# Interface edits in a minibinder against a DUF1508 protein

The starting design was a 91-residue minibinder against a DUF1508 domain-containing protein from the Rhizobium/Agrobacterium group. All structures and effects here were predicted by a model, and real binding may differ.

Target sequence: MSSLSGYETHEGLSVRVEIFQIAGTDHWWLEVIDTNGRLTRWDAPFASEKDAYLEFCATVVIEGMREFTQ

Starting design: QEEEQAAILSVLFHFYRKFGVDFDDEEMRAFFERYGPELDEIFSKLMAMREEARKKKPPSKNKTSKRPPGATTKVLKKFLAIMEEFLKELQ

Modelled complex:
Amino acid sequence: MSSLSGYETHEGLSVRVEIFQIAGTDHWWLEVIDTNGRLTRWDAPFASEKDAYLEFCATVVIEGMREFTQ
Amino acid sequence: QEEEQAAILSVLFHFYRKFGVDFDDEEMRAFFERYGPELDEIFSKLMAMREEARKKKPPSKNKTSKRPPGATTKVLKKFLAIMEEFLKELQ
């Protein structure tokens, strides 16, 4: 579990960001979980935890937190 | 327009604060003065992409949603490149 994982609040909405590495790989995965348990998962890994976090931030900027909720 | 730009900047600087990079007001002003034309172009593109995204269908209500990686990040790579150049010169 990356130290970049945690709760993120934007647009008055909160989600939990999970950035993690599966054992035996050097690939990082990104998942976002809203307050109702809705899971958003990227279907390919990232080269670094920073790249995964950047993808989360880019998604917020372009699509908004609404992408993760409902 | 101006509120939307501020929201974008808030997220982008939040990203850098997560990595221990915190700009004071003077540094932020210098950044915008130095890269003004590049930033204008980047924000115009980001605003267009945000408008296009608002026209798309709402996300699925399924418990699991899957996304293709990397597409959204490419838009911000130009911003990251000028920020990295700026940080290098502050050193």

The binder's three helices gathered around a largely nonpolar helical surface formed by target Y53, L54, C57, A58, V61 and I62. At its edge, binder H14 and K18 made polar contacts with target E8. A short binder strand and the following loop formed backbone hydrogen bonds with target L39, R41 and D43.

## Helices 1 and 2 and the loop after the strand

The first mutant, F19L/M49L, was computed to be favorable. Binder L19 lay against target L4 and K50 as the phenylalanine had, and binder L49 kept the methionine's contact with target I62. Leucine may have fitted one or both sites better, but the unchanged partners left the reason unclear. Both edits entered the running best.

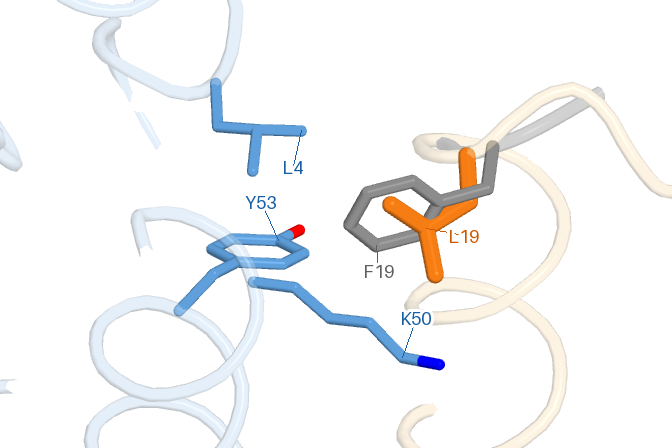
F19L beside target L4, K50 and Y53, with the old side chain gray, the new one orange and target residues blue. Each close-up shows one of several predicted models, with close polar atoms joined by dashes; the text counts only contacts that most of the models share.

K18I/R67M was computed to be strongly unfavorable and was dropped. Binder I18 still met target Y53 but lost the lysine's packing and backbone hydrogen bond with target L4. Binder M67 gave up a salt bridge to target E63 and only grazed target W42, D43 and E55. Each edit removed a positive charge, and their effects could not be separated.

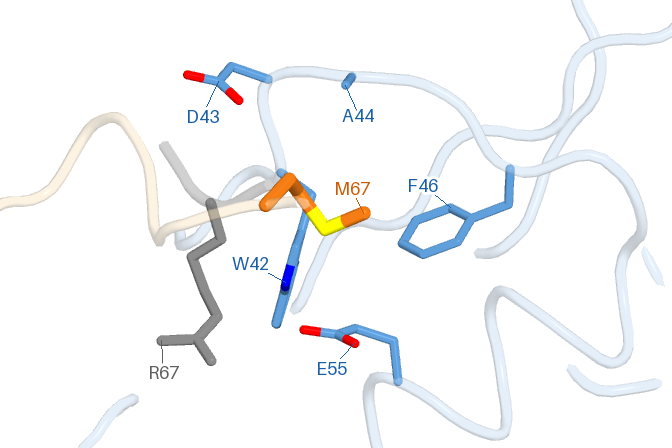
R67M near target W42, D43 and E55, with the old binder laid onto the new pose.

A strongly unfavorable result was also computed for I8T/L46E. Binder T8 stayed against target V61, while binder position 46 switched from target V61 to I62, and binder L49 lost its contact with that isoleucine. Polar side chains probably suited this greasy patch poorly, despite a new salt bridge between binder R50 and target E63.

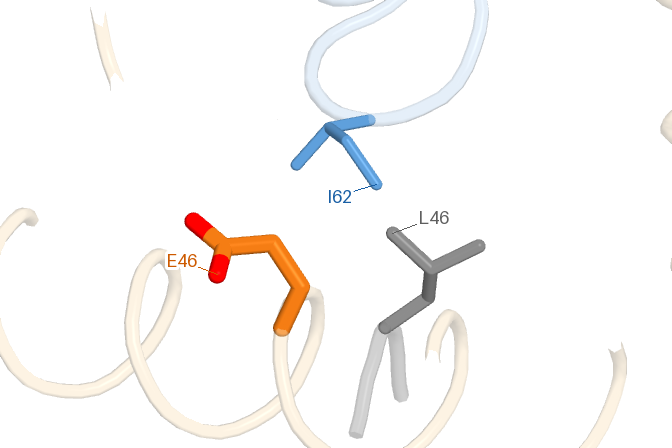
L46E beside target I62, with the old binder superimposed on the new pose.

## The strand and the start of helix 3

K66V was computed to be about neutral and was not kept. The binder's valine retained the lysine's contact with target D43 and added target R41. Valine generally suits strands, but the extra packing brought no clear benefit.

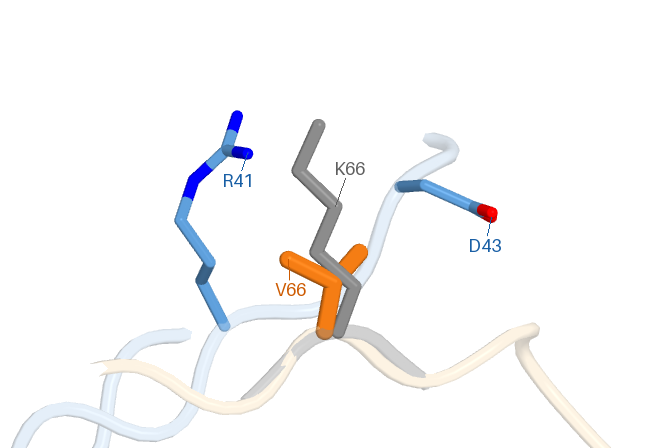
K66V with target R41 and D43.

The single edit R67K was computed to be favorable and joined F19L/M49L in the running best. The binder's arginine had formed a salt bridge with target E63, whereas the lysine only brushed target W42. Elsewhere, the backbone of binder A53 gained a hydrogen bond to target R66, and binder L46 left target V61. The smaller cation may have let nearby segments settle differently, since its own contacts did not explain the gain.

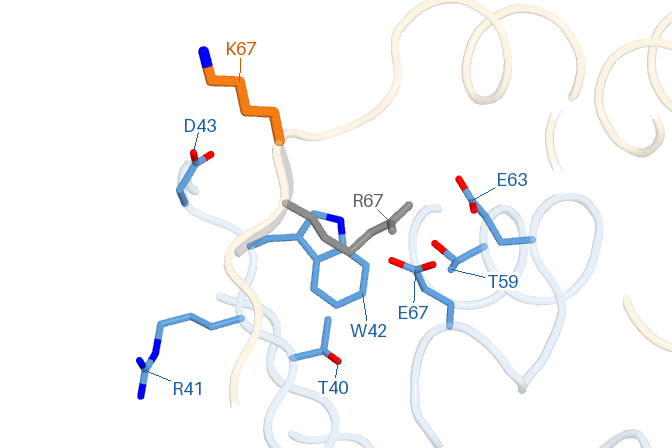
R67K among target W42, D43, E63 and E67.

Against this new running best, G70S was computed to be unfavorable. The binder's glycine had no steady partner, and serine added a backbone hydrogen bond to target E55. Backbone pairing with target L39 and R41 also appeared, but binder T72 lost target A58. The added bonds may have come at the cost of how helix 3 sat.

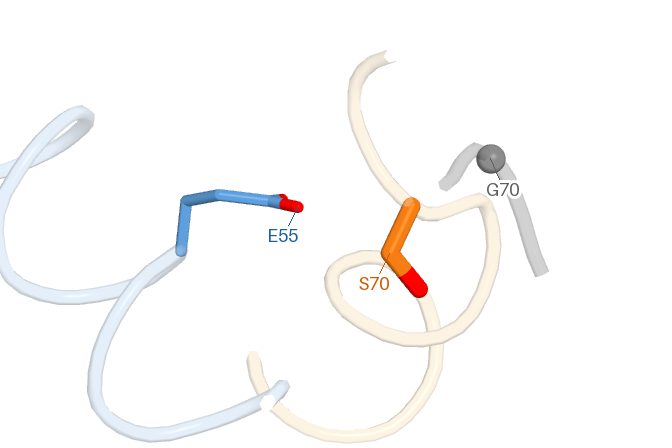
G70S near target E55, with the old binder overlaid on the new pose.

For K63P/T72A, the computed effect was unfavorable. Binder position 63 remained at the fringe of the interface near target L39. Binder A72 kept target I62 but no longer reached A58, and binder I8 and V11 both lost target V61. Either the shorter alanine or proline's constraint on the strand could have been responsible.

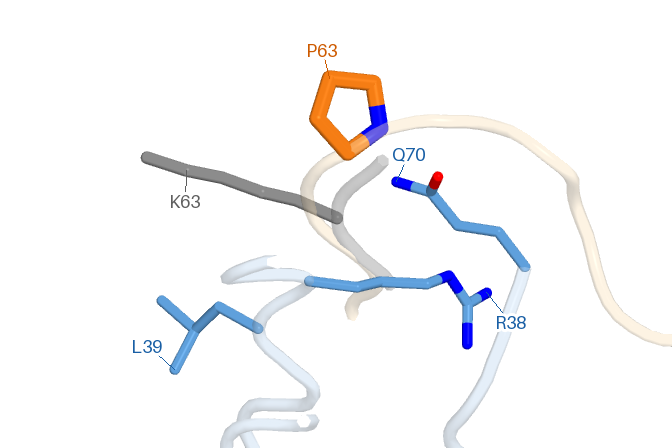
K63P near target R38, L39 and Q70.

## The helical face around target L54 and V61

V11L/L76R was computed to be highly unfavorable. The pose shifted, with binder L11 leaving target C57 and V61 for H10 while keeping V60. Binder R76 lay against target E55 instead of A58, and binder H14 lost its hydrogen bond to target Y53. Added bulk, added charge or both probably disrupted the close fit between helices.

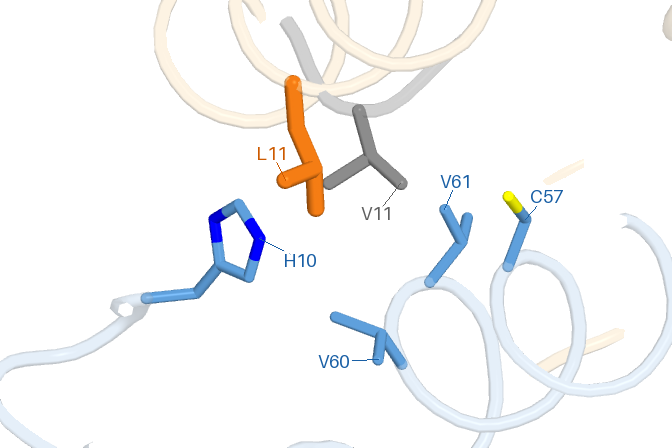
V11L with target H10, C57, V60 and V61.

The mutant F15M/K66S was computed to be strongly unfavorable. Binder M15 kept target Y53, L54 and C57 but lost K50, while binder S66 gave up the lysine's contact with target W42 and its salt bridge to target E67. A flexible methionine may have covered the helix less well than a broad aromatic ring, though that edit was not tested alone.

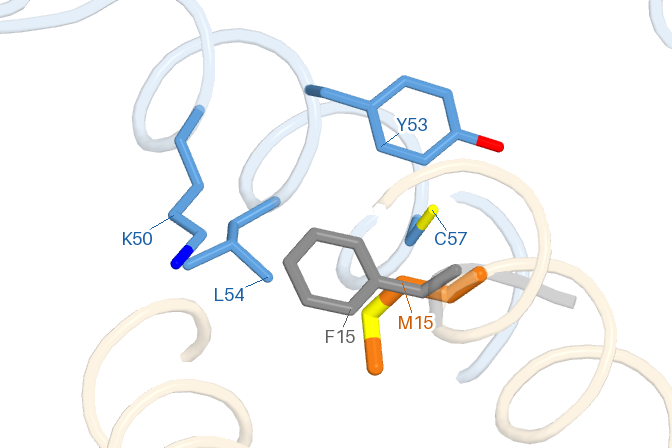
F15M against target K50, Y53, L54 and C57.

On its own, L80N had a large unfavorable computed effect. Binder N80 still touched target L54, as leucine had, and added a hydrogen bond to target K50. That bond probably could not repay the cost of stripping water from an amide beside a nonpolar side chain.

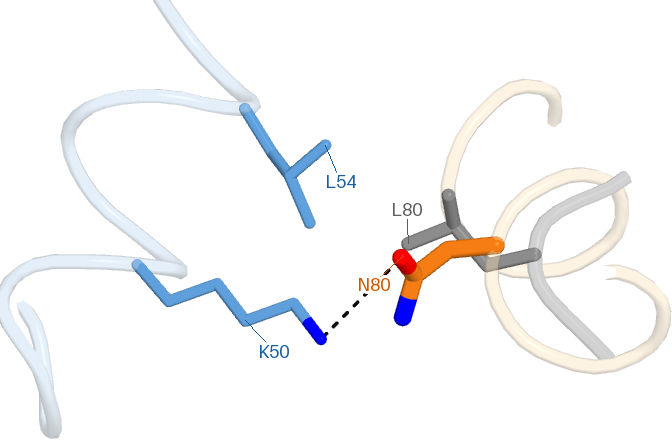
L80N beside target K50 and L54.

## Helix 2 and target V61 and I62

L46F/K77N was computed to make little difference, so the running best stood. Binder L46 had only skimmed target I62, whereas phenylalanine rested on both V61 and I62. Binder position 77 had no steady target contact before or after. There appeared to be room for a larger nonpolar group at position 46, without a net gain in this pair.

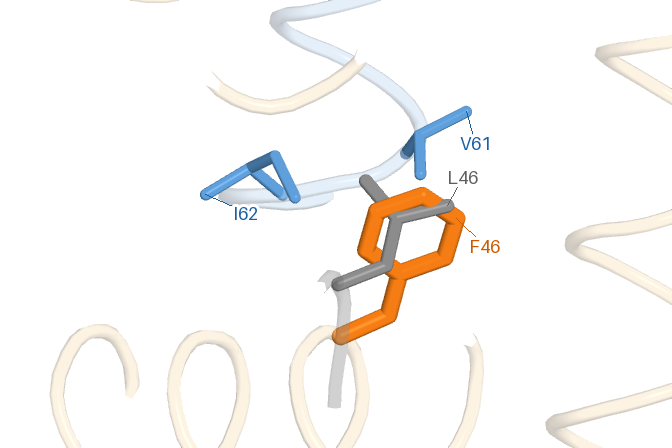
L46F with target V61 and I62.

The charge-preserving edit R50K was computed to be unfavorable. Like the arginine, the binder's lysine hydrogen-bonded to the backbone of target V61 and lay along target V61 and I62. These contacts did not explain the difference, although arginine's flat, branched end may have offered better geometry.

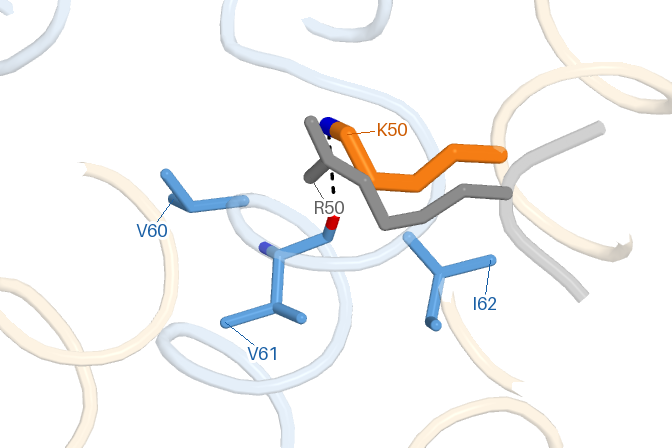
R50K beside target V60, V61 and I62.

## The rim of helix 1 and the long connecting segment

K18L was computed to be markedly unfavorable. The binder's leucine kept target L4 and Y53, but contacts were lost between binder H14 and target H10 and between binder F15 and target L54. Together with the earlier mutant containing K18I, this suggested that a nonpolar chain was not enough here. Lysine's charge may have mattered near target E8, its salt-bridge partner in the starting design.

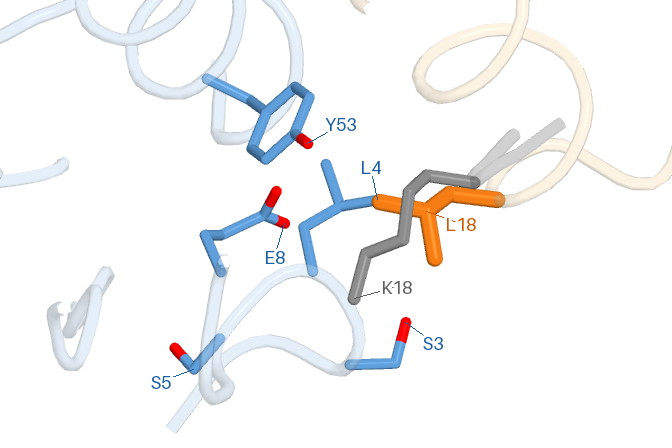
K18L among target L4, E8 and Y53.

With T64W, the computed outcome was strongly unfavorable. The binder's threonine had scarcely reached target R41, while tryptophan settled against target L39. Binder A53 lost its backbone hydrogen bond to target R66, so accommodating the large ring may have disturbed the end of helix 2.

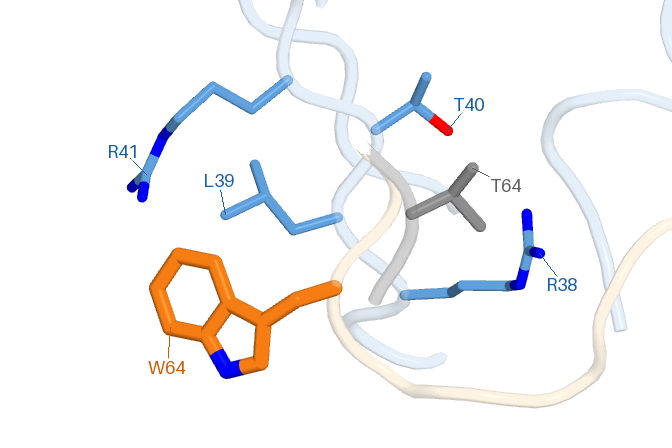
T64W alongside target R38, L39, T40 and R41.

P59F/K66E was likewise computed to be very unfavorable. Binder F59 made only glancing contact with target R38 and E67, where proline had nestled. Binder E66 lost the salt bridge to target E67 and sat close to the similarly charged target D43. Repulsion and a less rigid loop were both plausible causes.

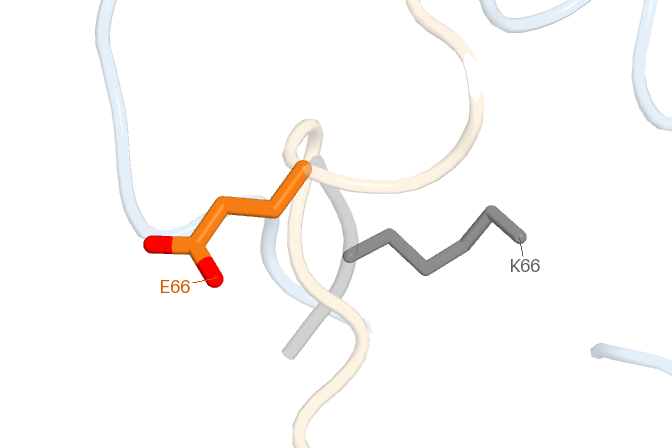
K66E with the old binder laid onto the new pose and no target residue close enough to draw.

## Polar side chains on helices 3 and 1

T72V was computed to be unfavorable. The binder's valine, similar in shape to threonine, kept target A58 and I62, and binder R54 gained a salt bridge to target E11. The contacts gave no clear explanation, but this edit and the earlier T72A both removed a hydroxyl that may have been useful near the start of the helix.

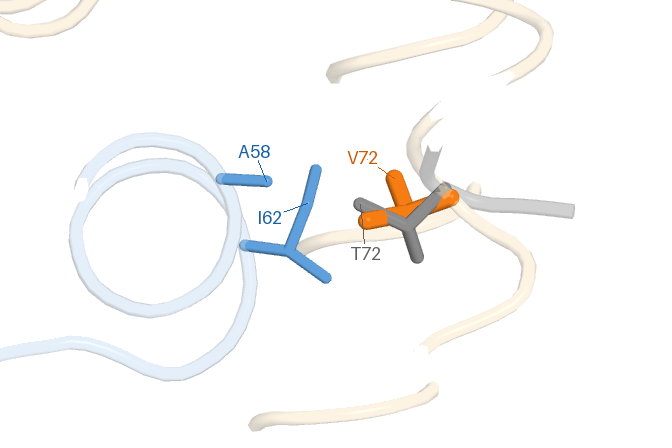
T72V against target A58 and I62.

An unfavorable effect was computed for H14N. Binder N14 preserved the hydrogen bond to target Y53 but lost the one to target E8, along with the ring's packing against target E8 and H10. Histidine seemed to suit this site by combining polar atoms with a flat surface.

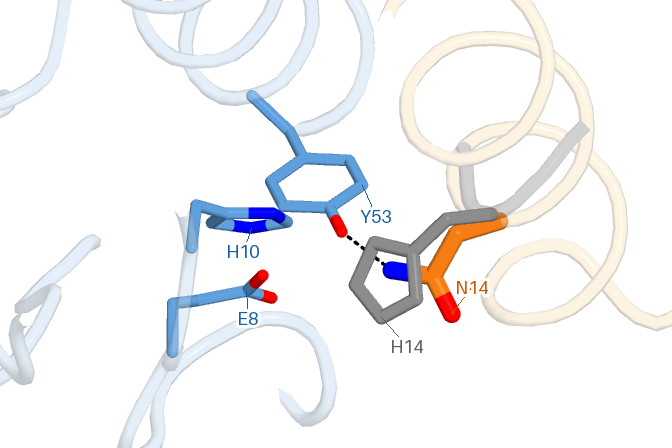
H14N with target E8, H10 and Y53.

## The interface as a whole

The best design overall carried F19L/M49L/R67K. It was computed to be far more favorable than the start, and its interface was predicted with confidence.

Final design: QEEEQAAILSVLFHFYRKLGVDFDDEEMRAFFERYGPELDEIFSKLMALREEARKKKPPSKNKTSKKPPGATTKVLKKFLAIMEEFLKELQ

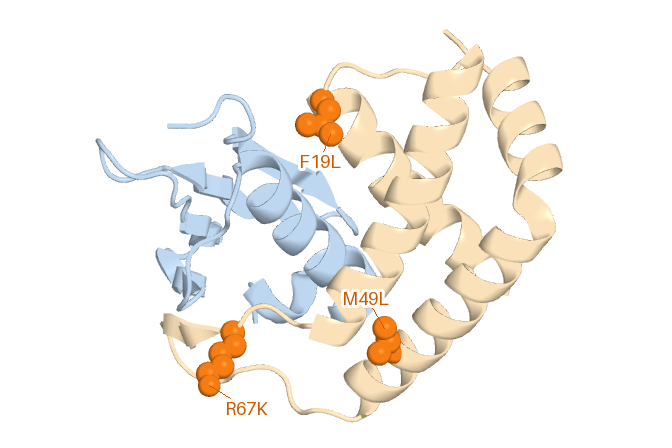
The final complex, with the target pale blue, the binder pale orange and the side chains changed by F19L/M49L/R67K as orange spheres.

The predictions favored a closely fitted nonpolar surface over the target helix, supplied by binder I8, V11, F15, L19, L49, L76 and L80. The evidence was most direct for L80, since the others were edited only in pairs. Around that surface, they favored histidine at binder position 14, lysine at 18, arginine at 50 and threonine at 72, all side chains that combine packing with a polar group. In the binder's connecting segment, lysine was preferred to arginine at 67, threonine to tryptophan at 64, and, just beyond it, glycine to serine at 70.

The predictions argued against placing new polar groups on target L54 and against making binder position 18 nonpolar. Less certainly, paired edits warned against polar replacements at binder 8 and 46, extra bulk or charge at 11 and 76, and an acid near target D43. An added hydrogen bond or salt bridge was not enough on its own, and the predicted gains came from conservative edits that kept each site's nonpolar or cationic character.